Side-chain changes in a minibinder against a bacterial globin

The target was a bacterial globin, possibly one domain of a larger protein. Its binding site combined aromatic and other nonpolar side chains from several helices with neighbouring loops and patches of both charges. Every structure, contact and outcome described here came from computational prediction, and none was measured.

Target sequence: MQALDPFGSIYAKVGSEKPFFSLVEAFYALVEQDEILRPLYPEDLTPAKEHLALFLIQRSGGRNTYSLERGHPRMRARHMPFKIGQKERDAWVKNMNQAIGETPEFTPHKEVMQDFFSEFATFMINQPH

Starting binder, 72 residues: QSAAEQAAGLRGFFSFFQFLMDKARKYMSSEEEVAAFVRRQAAEAAGGEASPEEIESFVRRFLRMYRKFLRQ

Predicted structure:
Amino acid sequence: MQALDPFGSIYAKVGSEKPFFSLVEAFYALVEQDEILRPLYPEDLTPAKEHLALFLIQRSGGRNTYSLERGHPRMRARHMPFKIGQKERDAWVKNMNQAIGETPEFTPHKEVMQDFFSEFATFMINQPH
Amino acid sequence: QSAAEQAAGLRGFFSFFQFLMDKARKYMSSEEEVAAFVRRQAAEAAGGEASPEEIESFVRRFLRMYRKFLRQ
Repeated sequence: MQALDPFGSIYAKVGSEKPFFSLVEAFYALVEQDEILRPLYPEDLTPAKEHLALFLIQRSGGRNTYSLERGHPRMRARHMPFKIGQKERDAWVKNMNQAIGETPEFTPHKEVMQDFFSEFATFMINQPH
Repeated sequence: QSAAEQAAGLRGFFSFFQFLMDKARKYMSSEEEVAAFVRRQAAEAAGGEASPEEIESFVRRFLRMYRKFLRQ
């Protein structure tokens, strides 16, 4: 049987939410030191950490935090809440790839995850360059 | 920008992306069908504030995600 959504199968394979929170903690620890990314975020990173972890849990097949039945199906999301060009996208991917490498539960899924994050970061670009 | 404002924007963006991916995965069988759906949703989300070029850029970027991660 051919996988139709390889990222969407990862939650079942890792078996819990904990690796996703570990990944996000590692990622934002790198963001704290990144001169390109740090200015995009307010001083308190807690909400960004929570929303990214919950997004990845749902995207990987875990619990449905952003379910259509729980709220308005259309959200105003035509732009990210901050400006992202190629420089920010590249920094984001570099830090995420390193965080994946620091989270052992994701080693078997490294290529699927790196591929998804590379494309998702490009999707988030909202500035010309 | 306050942390609360950024959190609301991130939730909105992630929710919209998940909504589009879920609908495309569950109910659509062609790239043309997905493109028409996403174009309609992006225009509605923009509330008249987005140019046609901005909407088509969003559609193209979403279709790249769809082709790579959902169509197969």

The binder's first helix laid L10, F13, F14 and F17 against a target surface that included F55, M80 and F120. Its second helix approached target R78, and its third ran past target D115, E119 and F123. Each variant was built on and compared with the baseline, the best design up to that point.

The first variant was F13->E/R61->Q. Binder F13 had rested against target M80, F120, F123 and M124, while R61, on the third helix, hydrogen-bonded to the backbone of target F123. The variant scored far below the baseline. The binder shifted, leaving E13 against target M124 and Q127 and Q61 without the hydrogen bond. A carboxylate probably suited that nonpolar patch poorly, although either change could have contributed.

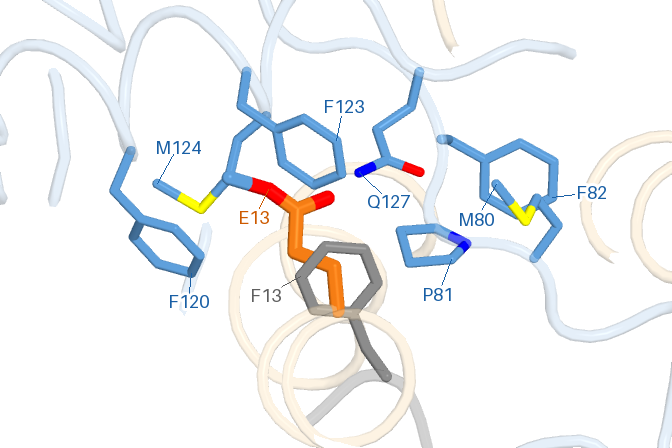
F13->E near target M80, F120, F123 and M124, with the old side chain gray, the new one orange and target residues blue. Here and below, any dashes link polar atoms that lie close in one sampled model; the text goes by what most predictions agree on, which may be fewer bonds.

R11->L/F16->L altered the first helix, where R11 had lain against target H51 and Y66 and F16 had grazed target A77. The result was a poorer predicted binder. L11 kept only target H51, and L16 met target M75. The shorter reach of leucine at position 11 may have been part of the cost.

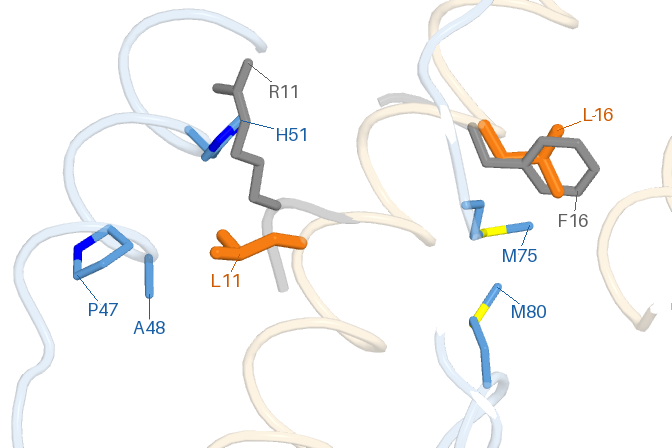
R11->L/F16->L near target H51 and M75, with the old binder laid onto the new pose.

In A7->S/A46->K/R64->Q, binder A7 had brushed target P47 and H51, A46 had brushed target R76 and R78, and R64 had formed a salt bridge with target E119. The modelled interface deteriorated. S7 met target Y41 and P42 and made a backbone hydrogen bond to target L40, but binder Q6 lost its own bond there. K46 hardly reached the target and Q64 had no lasting contact, so the gains may not have repaid the lost interactions.

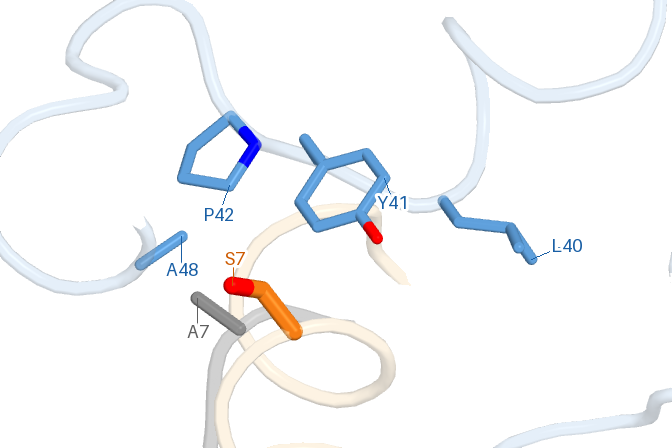
A7->S near target L40, Y41 and P42, with the old binder laid onto the new pose.

A7->R/R11->F/G47->A replaced the alanine near target P47 and H51, the arginine on target H51 and Y66, and a loop glycine with no stable contact. This variant was expected to be a much weaker binder. The binder moved, F11 settled on target P47, A48 and H51, and neither R7 nor A47 engaged the target. Added bulk on the first helix may have displaced it.

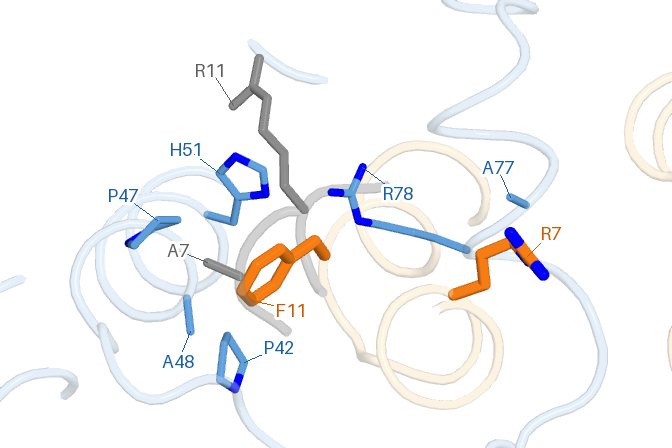
A7->R/R11->F near target P47, A48 and H51, with the old binder laid onto the new pose.

Next came Q18->K/M21->E/M65->I. On the first helix, Q18 had touched target F55, Q58 and R59, and M21 had just reached target R59. On the third, M65 had contacted target F116, E119, F120 and F123. The variant scored above the baseline, and all three changes were carried forward. E21 formed a salt bridge with target R59, a plausible source of the gain, though it was not tested alone. K18 brought a like charge near that arginine, and I65 retained only target E119 and F123.

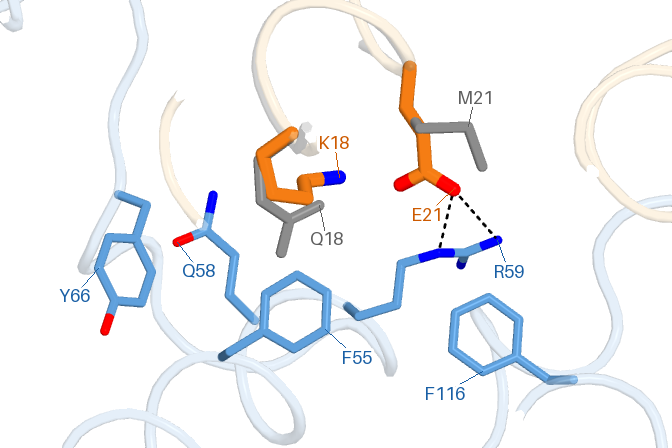
Q18->K/M21->E beside target F55, Q58 and R59.

F16->L/E21->K changed binder F16, now resting on target R78, and the glutamate paired with target R59. It was a far poorer predicted binder. No reliable pose emerged, so new contacts could not be read. Lysine would have replaced attraction to target R59 with repulsion, and losing the ring at position 16 may have added to the cost.

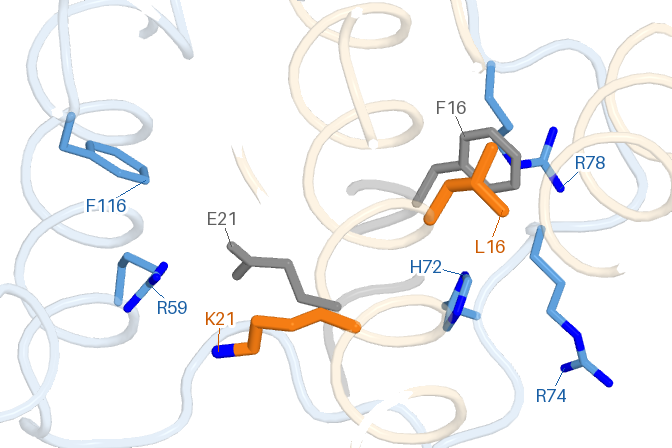
F16->L/E21->K near target R59 and R78, with the variant laid onto the earlier design's pose.

In Q6->L/K18->Q, binder Q6 had hydrogen-bonded to the backbone of target L40 and touched target Y41, P42, P81 and F82, while K18 lay on target F55 and Q58, near R59. The modelled interface improved, and this became the baseline. L6 gave up the hydrogen bond but sat against target P42, P81 and F82, whose nonpolar rings suit leucine. The restored Q18 kept the lysine's packing without its charge. Either effect could explain the gain.

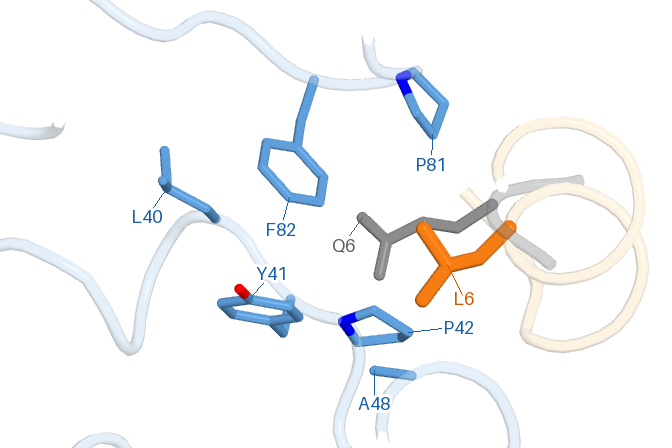
Q6->L among target L40, P42, P81 and F82.

F62->H/R64->F altered the third helix, where F62 had leaned on target F123 and R64 had paired with target E119. The variant scored far below the baseline and could not be placed with confidence. A more polar ring at 62 and the loss of charge at 64 were both plausible causes.

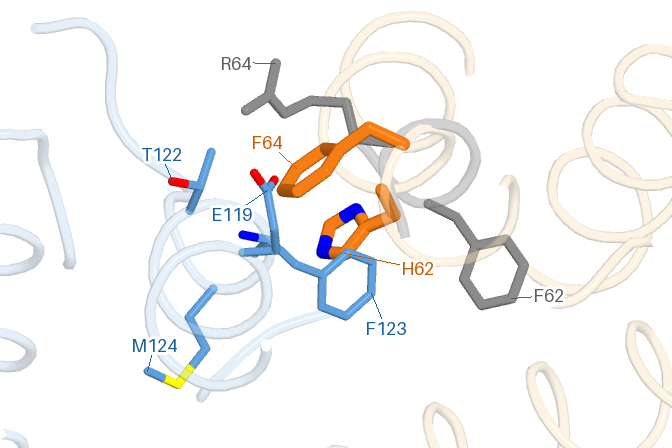
F62->H/R64->F near target E119 and F123, with the variant laid onto the earlier design's pose.

A7->M/A42->F/F69->I involved two binder alanines with glancing contacts, A7 to target P47 and H51 and A42 to target R78, along with F69, which touched target D115, F116 and E119. Predicted binding was weaker. M7 reached target P42, P47, A48 and F82, F42 met target R78 and H79, and I69 kept the old partners. However, binder L6 and L10 lost contacts, suggesting that the new packing came at the expense of the existing fit.

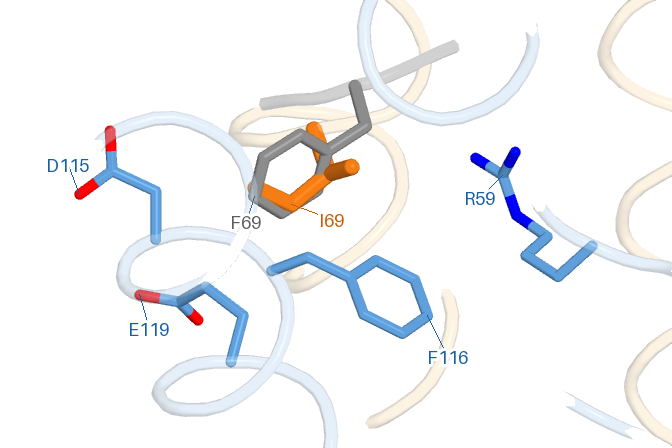
F69->I beside target D115, F116 and E119.

With A3->F/F14->L, the old binder residues had touched target P47, from position 3, and target H51, L52, F55, Y66 and F120, from position 14. The modelled interface deteriorated sharply. F3 met target P42 and D44, while L14 fell short of target L52 and F120, and binder L10 and F13 also shed contacts. Leucine probably underfilled the space, although its effect was not separated from that of F3.

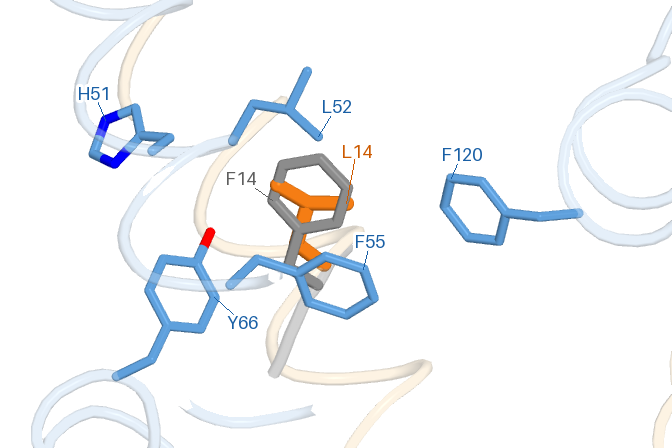
F14->L among target H51, L52, F55, Y66 and F120.

A42->L/F62->Q replaced the second-helix alanine at the edge of target R78 and the ring on target F123. This was a much poorer predicted binder, with no dependable pose. As with histidine, a polar side chain at 62 may have removed nonpolar packing, but both substitutions came with another change.

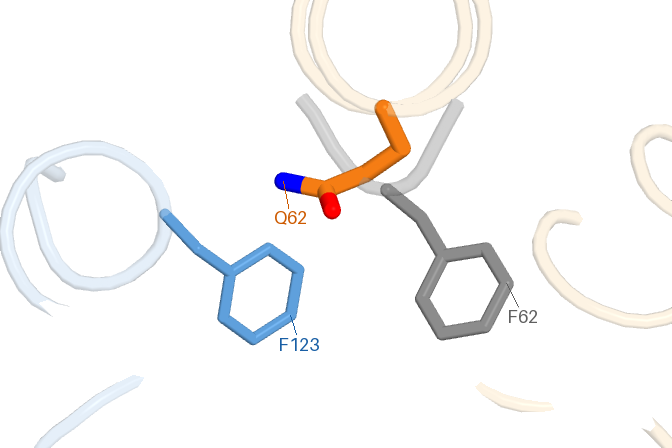
F62->Q near target F123, with the variant laid onto the earlier design's pose.

In I65->F/L70->M, binder I65 had contacted target E119 and F123, and L70 had skimmed target R59. The variant scored below the baseline. F65 gained target F116 and F120 but left F123, and M70 made no persistent contact. Binder F17 lost target F116, so the new ring may have competed with the first helix for that surface.

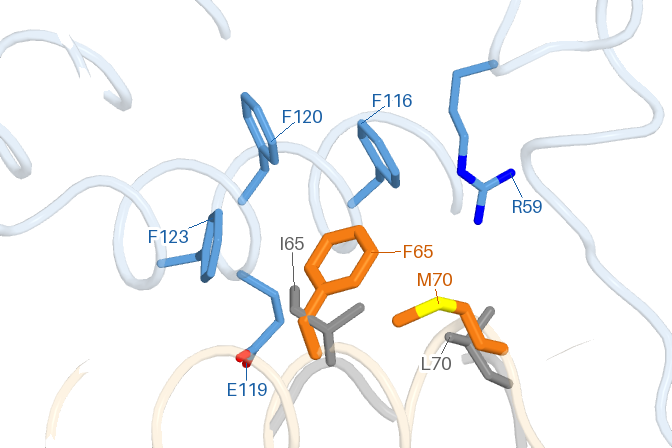
I65->F/L70->M near target R59, F116, F120 and F123.

L6->M/F17->R/F69->L changed three nonpolar binder residues. L6 had lain on target P42, P81 and F82, F17 on target F55, F116, F120 and F123, and F69 on target D115, F116 and E119. The variant was expected to bind far more weakly, and its placement was uncertain. Putting arginine's charge among four phenylalanines seemed the likeliest cause, since the other changes preserved nonpolar character.

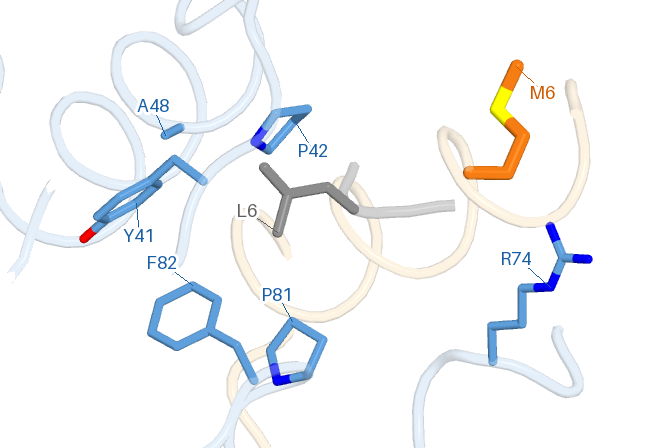
L6->M near target P42, P81 and F82, with the variant laid onto the earlier design's pose.

F13->Y/E21->D/A46->K followed. Binder F13 had touched target R78, H79, M80, F120, F123 and M124, E21 had paired with target R59, and A46 now rested on target R78. The variant scored far below the baseline and yielded no trustworthy pose. A buried hydroxyl, a shorter acidic side chain or a lysine beside arginine could each have been costly.

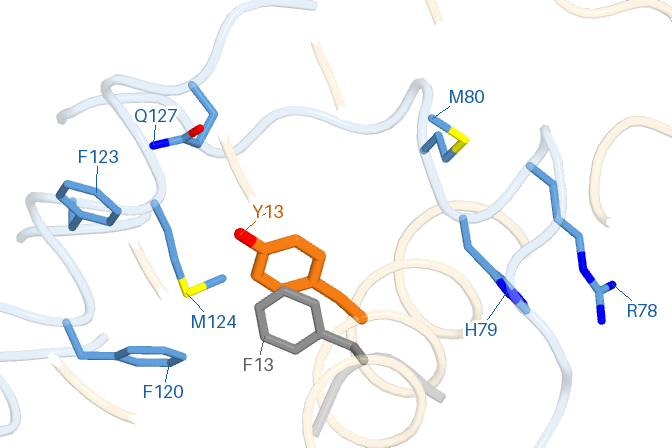
F13->Y among target M80, F120, F123 and M124.

In L10->E/F58->Y/F62->Y, binder L10 had contacted target A48, H51, M80 and P81. Both binder rings had touched target F123, and F58 also met target R78. The modelled interface deteriorated. In a shifted pose, E10 hydrogen-bonded to target Y28 and Y41, while both new tyrosines stayed on target F123. The added bonds apparently did not offset the disturbed packing or the cost of taking polar groups out of water.

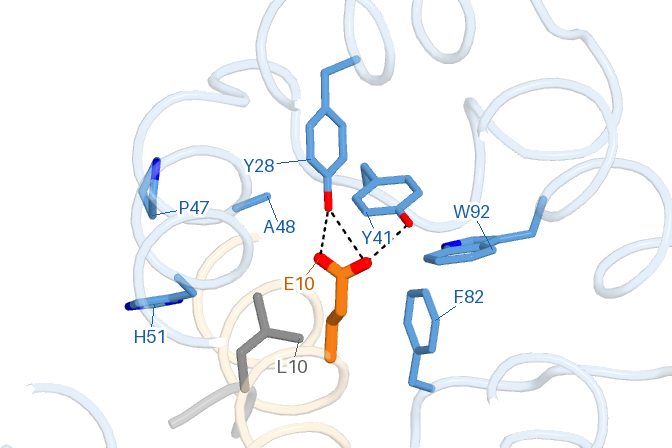
L10->E near target Y28, Y41, A48 and F82.

R11->L/F13->M replaced the arginine on target H51 and Y66 and the ring lodged between the target's R78 loop and F120, F123 and M124. It was a far poorer predicted binder. L11 touched target Y66 and R70, and M13 only target F82 and M124. Together with the glutamate and tyrosine variants, this suggested that position 13 needed both ring shape and nonpolar character, though no change there was isolated.

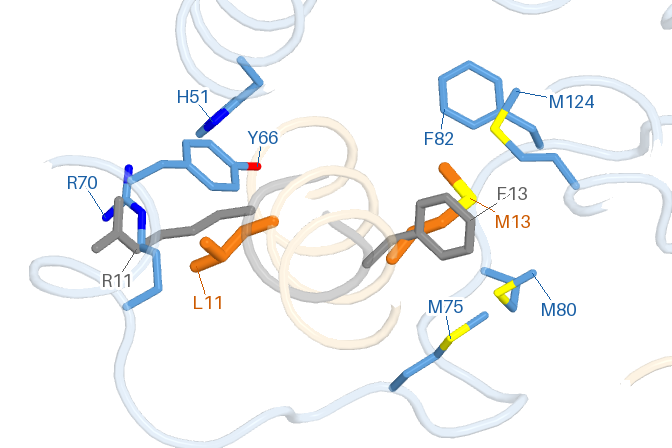
R11->L/F13->M near target Y66, R70, F82 and M124.

In S15->D/A45->S, binder S15 on the first helix had touched target Y66, and A45 on the second had touched target R78. The variant was a better predicted binder, and both changes were kept. D15 lay against target L68, and S45 hydrogen-bonded to the backbone of target R76, while binder R11 lost target Y66. The new bond may have secured the loop with little added bulk, but D15 could also have contributed.

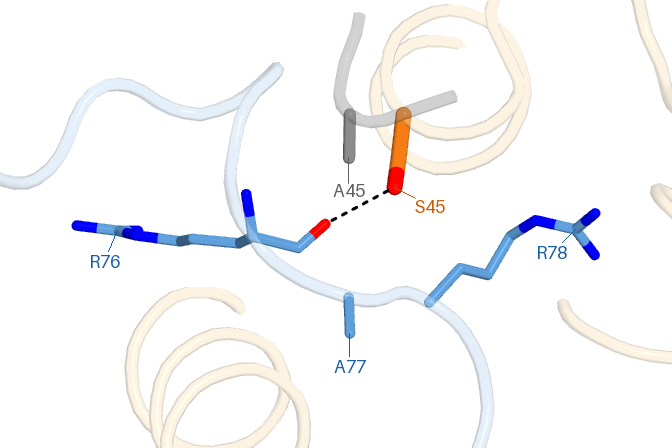
A45->S beside target R76, A77 and R78.

L6->T/F14->W/Q41->L altered the leucine on target P42, P81 and F82, the ring among target H51, L52, F55, Y66 and F120, and a second-helix glutamine with no regular partner. The variant scored far below the baseline. The binder shifted, T6 kept only target F82, W14 lost target F55 and Y66, and L41 remained unengaged. Tryptophan may have been too large where leucine had been too small, and threonine offered less nonpolar surface.

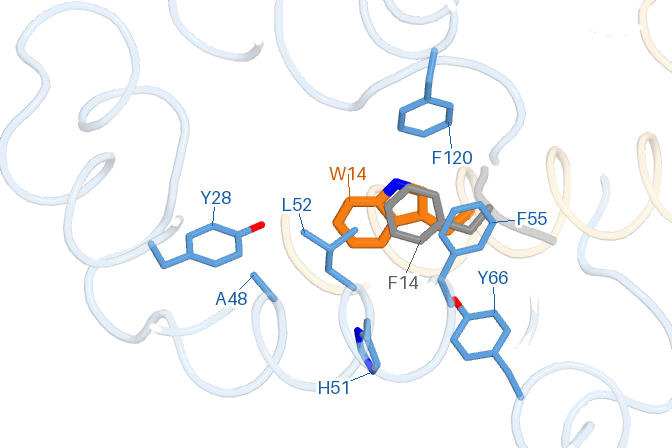
F14->W among target H51, L52, F55, Y66 and F120.

The best design overall was the one produced by S15->D/A45->S. It differed from the start by Q6->L/S15->D/M21->E/A45->S/M65->I, scored far above it, and had a confidently predicted interface.

Final binder: QSAAELAAGLRGFFDFFQFLEDKARKYMSSEEEVAAFVRRQAAESAGGEASPEEIESFVRRFLRIYRKFLRQ

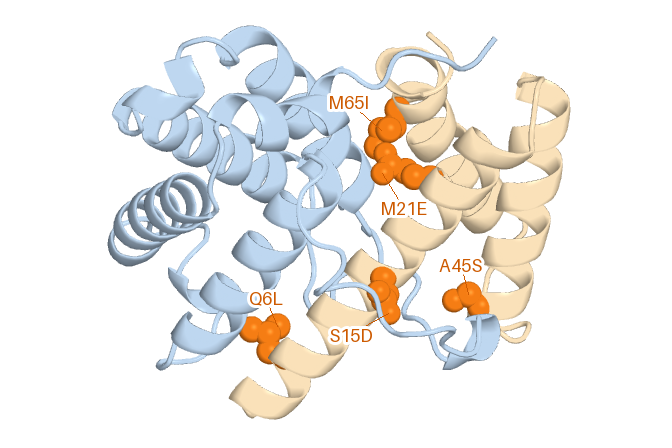
The whole final complex, with the target pale blue, the binder pale orange and side chains that differ from the start as orange spheres.

The predictions favored a nonpolar first-helix face, with binder F13, F14 and F17 gathered around target F120 and leucines at 6 and 10 beside target P81. On the third helix, binder F58, F62 and I65 covered target F123. Around that core, they favored complementary polar groups: binder E21 opposite target R59, a neutral residue at 18, R64 and K68 facing the target's acidic D115 and E119 patch, and S45 and R61 hydrogen-bonding to target backbone. Because changes always came in groups, these preferences remained inferences. The predictions disfavored variants that put charge into the core, reshaped the rings at 13 or 14, made position 62 polar, removed salt bridges, or added bulk at 7, 42 or 46, even when new contacts appeared.